# Side-chain swaps in a minibinder against UPF0225 protein D7I43_26390

The target is the bacterial UPF0225 protein D7I43_26390, or possibly one domain of it.

Target sequence: MGTVAKRGRRSSAPGDRAAPCPCGSGGPYARCCGPLHRGEVDAATAEALMRSRFSAFAVGDAGYLLRSWHERTRPARITLDPDRRWTRLEILATDRGGLLDTVGAVEFRAHYRAAGRPGTLTERSRFVRADGRWVYLDAEPG

Starting minibinder, 67 residues: MNKNLEKLKKEYGDRFSYESRPSYLAIRIRVKNKKGKEVDYRFARAGQDILSEKDLKEIIKEVKELQ

Folding the sequences together gives this model.
């Protein structure tokens, strides 16, 4: 497998070393959320999982969203909105979700552009550790 | 409201429900699977948008495949 050709070839493939990670934690996607999306590592905290899920929305990785969703709440399918371009994530607050916790919550503000106009949403997402790894449980009603 | 959510309500009646969340719309349809067990079909659409025509067709197809 040595020199696997660079494949990305559509819009800035998620594995592109130069692309900044959409989650905003710093560094390029390939060294930030990419490994999580490829299943090479698990998120260490609820916040890391939240950031990885935001990145998955941004790069269009519906499979990662489903794989990181708690089995009991997981939809059979999630349709992503191609007309909404996610631009920035702000973590507003966290409640537990640390390295030794088994439950957590993350409140965030997500920024997007749709139809050429900026928008935001705020959500408090709940997370649990299932089988040793963090997974998304659900969102609180708005 | 979204006409496609209304179509699902007409098709499935009280087996259909939906929940709006800031980052997604989730729907649930209670069905009997091929083994006769009650299960929930679940579907999500990201964003605050309403169900598209394509979403509606996929949901109906997937529910039929469970039954």
């Amino acid at each position: 497998m040595g020199t696997v050709a660079k494949r990305g070839r559509r819009s800035s493939a998620p594995g592109d070393r130069a692309a900044p990670c959409p989650c905003g934690s710093g560094g390029p996607y390939a060294r930030c959320c990419g490994p999580l999306h490829r299943g090479e590592v698990d998120a260490a905290t609820a916040e890391a999982l939240m950031r990885s899920r935001f990145s998955a929305f941004a790069v269009g990785d519906a499979g990662y969203l489903l794989r990181s969703w708690h089995e009991r709440t997981r939809p059979a399918r999630i349709t992503l909105d191609p007309d909404r371009r996610w631009t920035r994530l702000e973590i507003l607050a966290t409640d537990r979700g640390g390295l030794l916790d088994t439950v957590g919550a993350v409140e965030f503000r997500a920024h997007y552009r749709a139809a050429g106009r900026p928008g935001t949403l705020t959500e408090r997402s709940r997370f649990v550790r299932a089988d040793g790894r963090w997974v998304y449980l659900d969102a609180e009603p708005g | 409201m979204n006409k496609n959510l209304e179509k699902l309500k007409k098709e499935y009646g009280d087996r259909f429900s939906y929940e709006s969340r800031p980052s997604y719309l989730a729907i649930r349809i209670r069905v009997k699977n091929k083994k006769g067990k009650e299960v929930d079909y679940r579907f999500a659409r990201a964003g605050q948008d309403i169900l598209s025509e394509k979403d509606l067709k996929e949901i109906i197809k997937e529910v039929k495949e469970l039954q």

The site centres on a target segment from Ala76 to Thr79, whose backbone pairs with the binder's third strand. Nearby lie the target's hydrophobic Phe57, Trp69 and Pro75, while its Glu123, Tyr136 and Ala139 meet the turn between the binder's first two strands. All structures and effects on binding here are computed predictions, not measurements.

## Trial 1: R21H/R42I

Binder Arg21 touches target Ala139 and Pro141, while binder Arg42, in the third strand, lies along target residues 73 to 76. Is predicted binding worse or better with R21H/R42I?

Result: Neither; it is about unchanged, and the starting design stays. Target Pro141 and Arg74 lose these contacts, but both positions keep their hydrogen bonds, which may matter more.

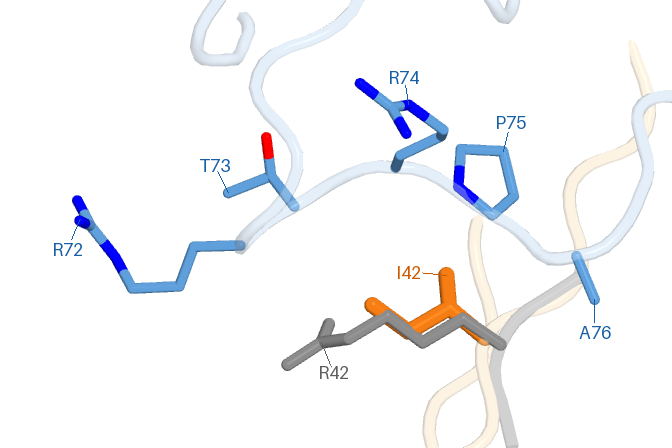
R42I beside target Thr73, Arg74 and Pro75, with the old side chain gray, the new one orange and target residues blue. Dashes in these pictures mark polar contacts in a single prediction; only those that persist from model to model count as bonds in the text.

## Trial 2: R21L/A44Q

Binder Arg21 hydrogen-bonds to target Ala139, and binder Ala44, in the paired strand, rests against target Pro75 and Ile78. What is the impact of R21L/A44Q?

Result: Predicted binding strength decreases sharply. No reliable complex emerges. Leucine cannot make a side-chain hydrogen bond, and glutamine may crowd the paired strands.

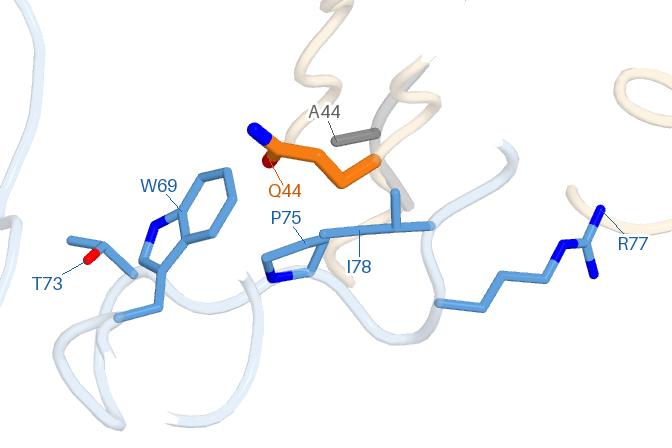
A44Q near target Trp69, Pro75 and Ile78.

## Trial 3: R21G/E62M

Arg21, in the binder's first strand, reaches target Ala139; Glu62, in its second helix, forms a salt bridge with target Arg77. How does R21G/E62M rate?

Result: Very harmful, by prediction. The binder's placement becomes uncertain. Losing either polar contact could be responsible, as could glycine loosening the strand.

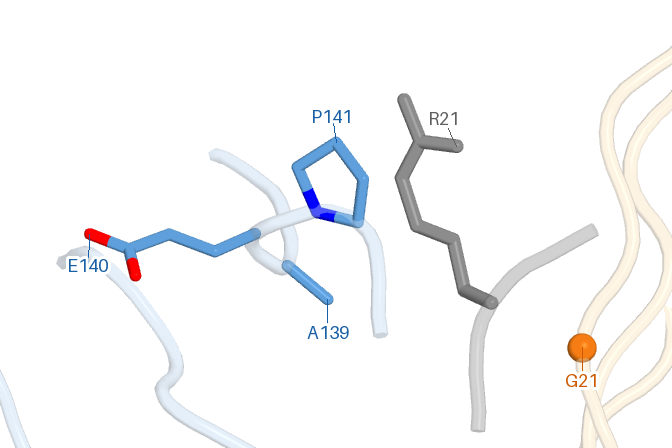
R21G, laid onto the earlier design's pose, near target Ala139 and Pro141.

## Trial 4: F43I/E58Y

Target Arg77 lies against binder Phe43 and pairs its charge with binder Glu58. Is binding expected to be worse or better with F43I/E58Y?

Result: Worse. The new contacts are uncertain, but removing both a flat ring and a negative charge plausibly leaves that arginine poorly held.

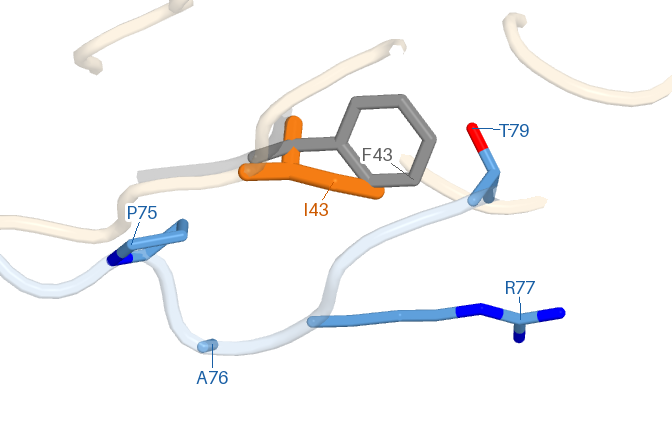
F43I beside target Arg77 and Thr79.

## Trial 5: R45Y/E62M

Binder Arg45 touches target Thr79, and binder Glu62 bridges to target Arg77. What does R45Y/E62M do to binding strength?

Result: It is predicted to be essentially unaffected, so neither swap is kept. Tyr45 and Met62 touch the same target partners, with small shifts elsewhere. This salt bridge seems dispensable, which points toward R21G as the problem in trial 3.

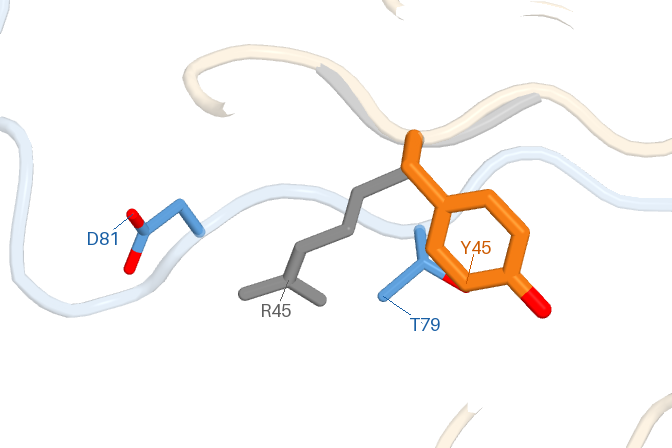
R45Y near target Thr79 and Asp81.

## Trial 6: A44N/D55S

Binder Ala44 makes backbone hydrogen bonds with target Arg77 and Thr79, while Asp55, in the binder's second helix, only grazes Thr79. How does A44N/D55S rate?

Result: Strongly harmful to modelled binding. No dependable arrangement is found. Polar asparagine may fit badly against target Pro75 and Ile78, though its effect is not isolated.

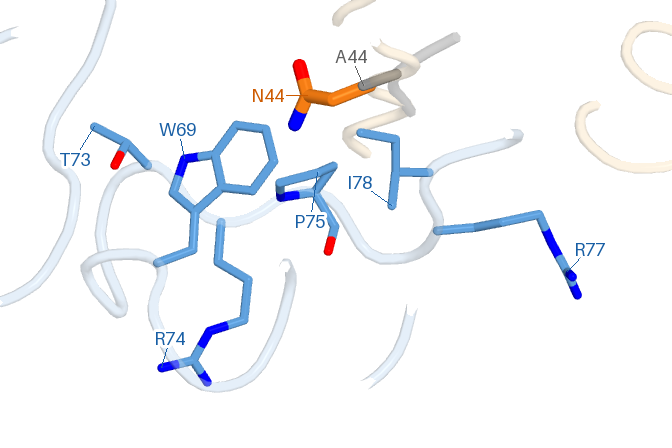
A44N, overlaid on the earlier design's pose, near target Pro75 and Ile78.

## Trial 7: F43V/D55K

Binder Phe43 leans on target Arg77, and binder Asp55 brushes target Thr79. Is predicted binding worse or better with F43V/D55K?

Result: Worse. The docking is unclear. A smaller, branched residue may again be a poor substitute for the ring, although the charge reversal could contribute.

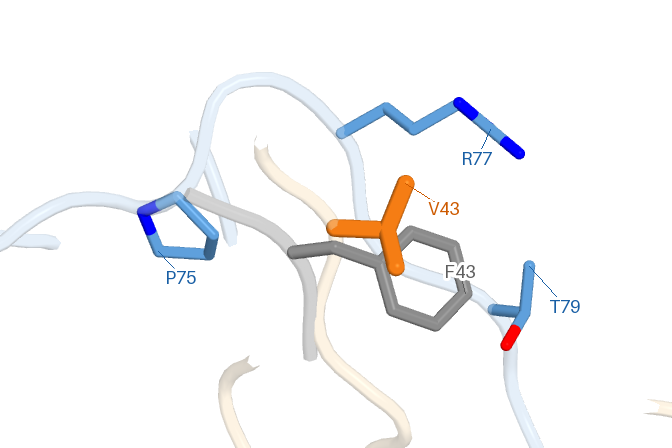
F43V beside target Arg77 and Thr79.

## Trial 8: A26L/A46M

Ala26, in the binder's second strand, has no consistent target contact; Ala46, in its third, touches target Phe57 and Leu80. What is the impact of A26L/A46M?

Result: Predicted binding strength increases greatly, making this the best design so far. Leu26 reaches target Pro75. Met46 keeps alanine's contacts and adds packing against target Trp69, Ile78 and Thr79. The larger side chains probably bury hydrophobic surface that alanine leaves open, but their shares cannot be separated.

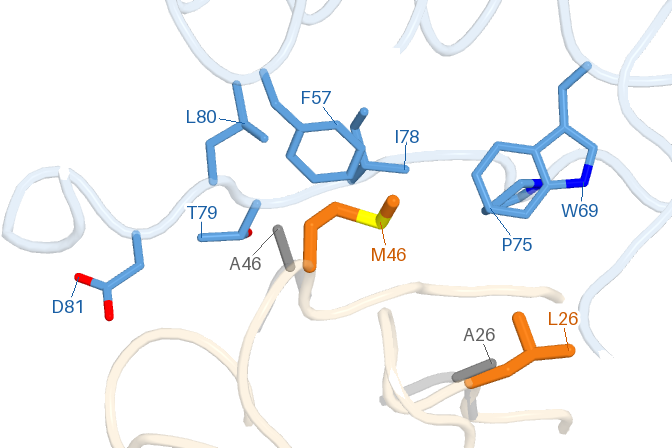
A26L/A46M among target Phe57, Trp69, Pro75, Ile78 and Leu80.

## Trial 9: A44Q/M46P

Binder Ala44 and Met46 both hydrogen-bond to the target strand, and Met46 nestles against target Phe57 and Trp69. How does A44Q/M46P rate?

Result: Very harmful, by prediction. The binder has no trustworthy placement. Proline lacks the backbone NH used in strand pairing, and glutamine may be too bulky.

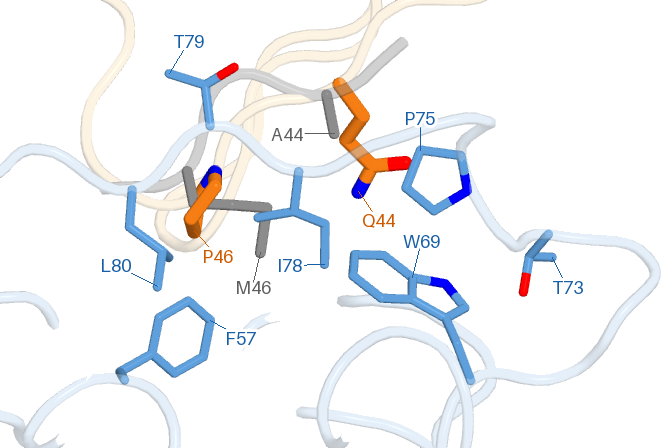
A44Q/M46P near target Phe57, Pro75 and Thr79.

## Trial 10: R21D/Y24F

Binder Arg21 and Tyr24 both hydrogen-bond to the backbone of target Ala139. Is modelled binding worse or better with R21D/Y24F?

Result: Far worse. The contacts cannot be read reliably. Both side chains lose their hydrogen-bond donors, and aspartate may be repelled by target Asp138 and Glu140.

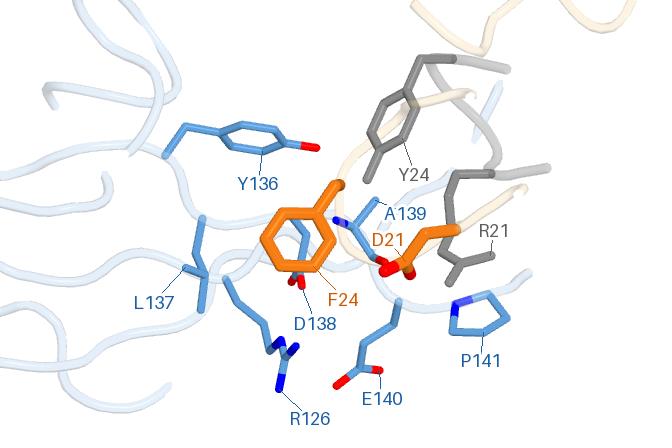
R21D/Y24F, placed on the earlier design's pose, near target Tyr136, Asp138, Ala139 and Glu140.

## Trial 11: Y24S/G47K

Binder Tyr24 sits against target Trp69, Tyr136 and Ala139, while the backbone of binder loop residue Gly47 bonds to target Arg84. What is the impact of Y24S/G47K?

Result: Computed binding strength falls steeply, with no well-defined complex. Serine presumably forfeits the aromatic packing, and lysine may bring unwelcome positive charge toward Arg84.

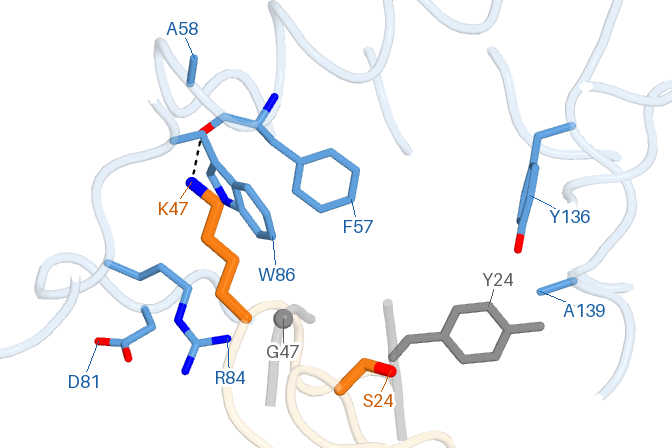
Y24S/G47K with target Arg84, Trp86, Tyr136 and Ala139.

## Trial 12: R42V/M46L

Binder Arg42 hydrogen-bonds to target Thr73 and Ala76, and binder Met46 covers the patch around target Phe57. How does R42V/M46L rate?

Result: Predicted to be very harmful. Val42 retains only packing on target Pro75, while Leu46 keeps most contacts but stops packing against target Thr79. Frayed strand pairing, a poorer fit for branched leucine, or both may be responsible.

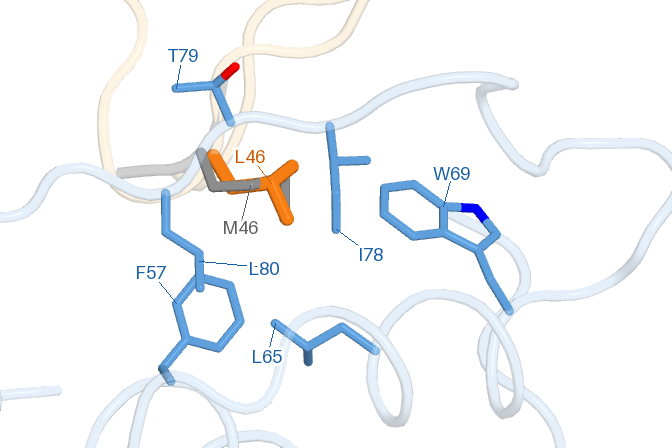
M46L among target Phe57, Trp69, Ile78 and Leu80.

## Trial 13: Q48H/E62Q

Binder loop residue Gln48 hydrogen-bonds to target Asp81, and binder Glu62 forms a salt bridge with target Arg77. Is predicted binding worse or better with Q48H/E62Q?

Result: Better, and both swaps join the best design so far. His48 keeps the hydrogen bond and also lies against target Asp81 and Arg84, while binder Arg45 gains a salt bridge to Asp81. Gln62 still touches target Arg77. A snugger loop may outweigh the lost charge pair, though neither swap is tested alone.

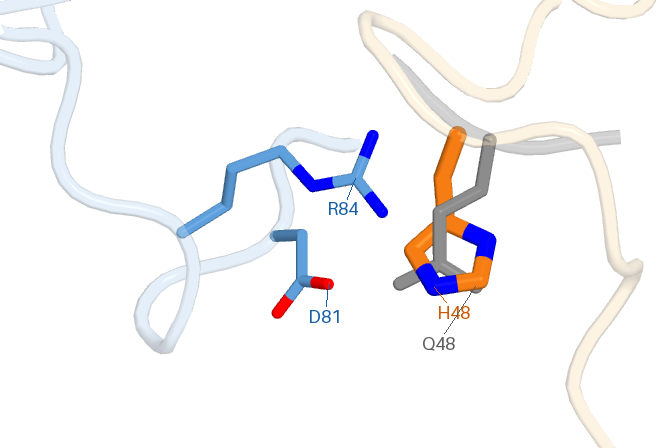
Q48H beside target Asp81 and Arg84.

## Trial 14: F43W/G47L

Binder Phe43 now touches target Arg77 and Thr79, and binder Gly47 bonds to target Arg84. What does F43W/G47L do to binding strength?

Result: It drops greatly in the prediction. Trp43 holds only Arg77, and Leu47 trades the Arg84 bond for contact with target Trp86. Binder Arg45 and His48 lose their polar links to target Asp81, suggesting a displaced loop.

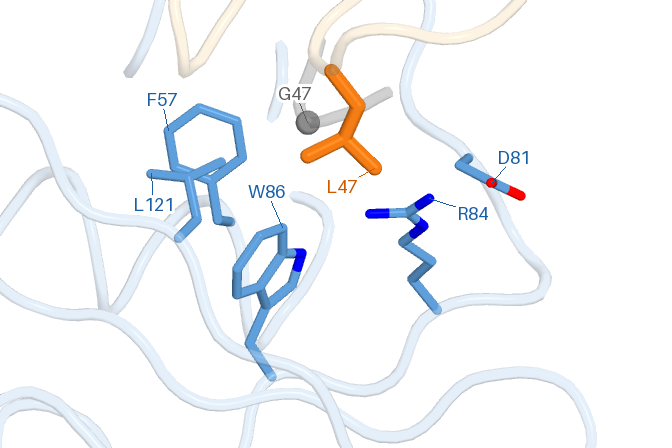
G47L near target Asp81, Arg84 and Trp86.

## Trial 15: R42L/G47S

Binder Arg42 hydrogen-bonds to the backbone of target Arg72 and Thr73, and binder Gly47 to target Arg84. How does R42L/G47S rate?

Result: Harmful, by prediction. Leu42 loses both of those bonds. Ser47 keeps its bond and adds packing on target Arg84 and Trp86, but binder Arg45 loses its salt bridge. The added packing apparently cannot offset the polar losses.

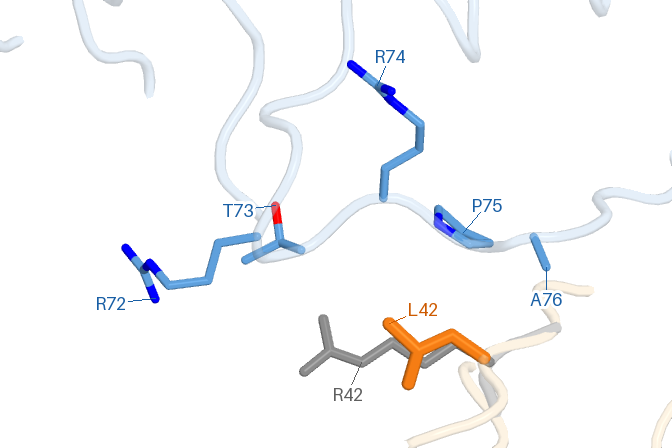
R42L beside target Arg72, Thr73 and Pro75.

## Trial 16: A44K/M46P

Binder Ala44 faces target Pro75, and binder Met46 pairs its backbone with target Thr79. Is binding expected to be worse or better with A44K/M46P?

Result: Much worse, with no credible docking. As in trial 9, a long polar side chain and a proline probably disrupt the paired strand.

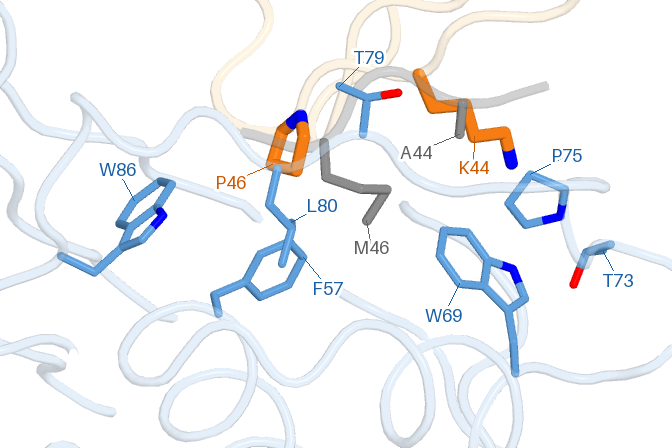
A44K/M46P near target Trp69, Pro75 and Thr79.

## Trial 17: A44V/E58L

Binder Ala44 touches target Pro75, and binder Glu58 supplies the remaining salt bridge to target Arg77. What is the impact of A44V/E58L?

Result: Predicted binding strength decreases sharply. Val44 adds contacts with target Trp69 and Ile78, but binder Tyr24 loses Trp69. Leu58 touches Arg77 without balancing its charge. Crowding or the missing salt bridge could explain the drop.

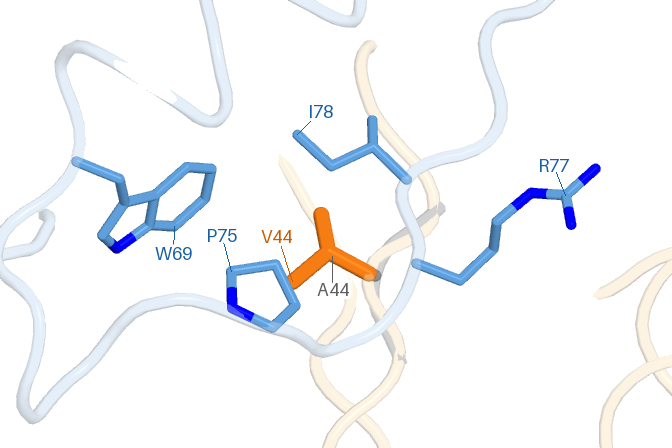
A44V among target Trp69, Pro75 and Ile78.

## Trial 18: M46P/H48L

Binder Met46 covers the target's hydrophobic patch, and binder His48 bonds to target Asp81. How does M46P/H48L rate?

Result: Severely harmful to computed binding. The complex is poorly defined. Proline is again a likely cause, and leucine cannot replace histidine's polar bond.

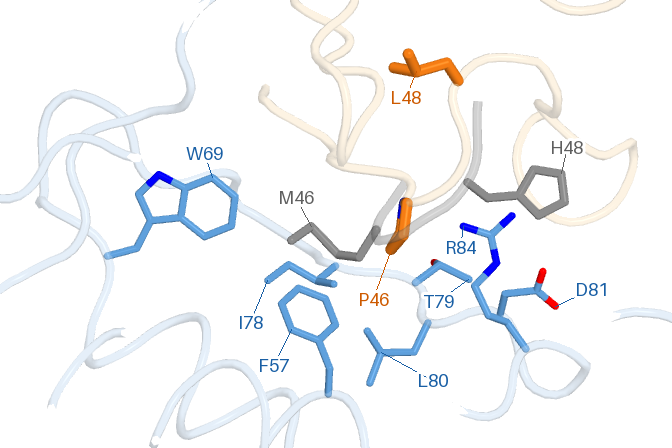
M46P/H48L near target Phe57, Thr79, Asp81 and Arg84.

## Trial 19: R21I/M46L

Binder Arg21 bonds to target Ala139, and binder Met46 reaches target Trp69. Is predicted binding worse or better with R21I/M46L?

Result: Far worse. Ile21 touches target Glu123 and Ala139, but both it and binder Tyr24 lack the Ala139 hydrogen bond. Leu46 gains a backbone bond to target Asp81 yet misses Trp69. The lost contacts probably matter more than the new ones.

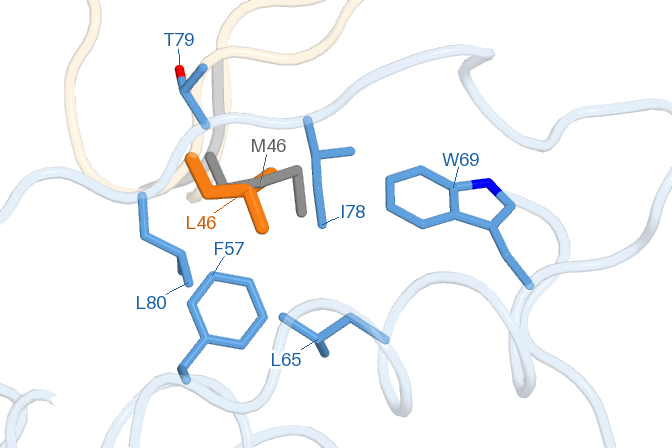
M46L with target Phe57, Trp69, Thr79 and Leu80.

## The best design overall

The design from trial 13, carrying A26L/A46M/Q48H/E62Q, is predicted to bind far better than the starting one, and its interface is modelled with confidence.

Final sequence: MNKNLEKLKKEYGDRFSYESRPSYLLIRIRVKNKKGKEVDYRFARMGHDILSEKDLKEIIKQVKELQ

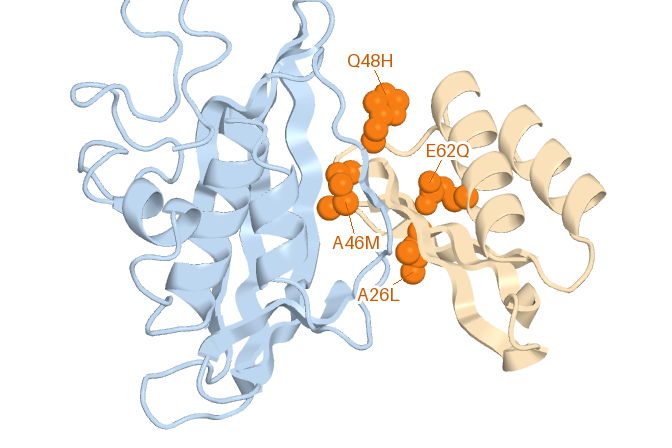
The final complex, with the target pale blue, the binder pale orange and side chains that differ from the start as orange spheres.

## What this target wants

The predictions favor a binder strand, residues 42 to 46, paired with the target's backbone and supported by hydrophobic side chains: flexible Met46 against target Phe57 and Trp69, and Leu26 against target Pro75. Because swaps come in pairs, preferences at single positions remain inferences.

Around this core, they favor hydrogen-bond donors toward target Ala139, namely arginine or histidine at binder position 21 and aromatic Tyr24. Binder Phe43 and acidic Glu58 suit target Arg77, while binder Gly47 and His48 suit target Arg84 and Asp81. Binder Arg42 supplies backbone-directed hydrogen bonds, although isoleucine is tolerated in the starting design, and position 62 needs no charge.

In the binder, the predictions argue against anything larger than alanine at 44, proline or leucine at 46, a side chain at 47, and replacing Tyr24, Phe43 or Glu58.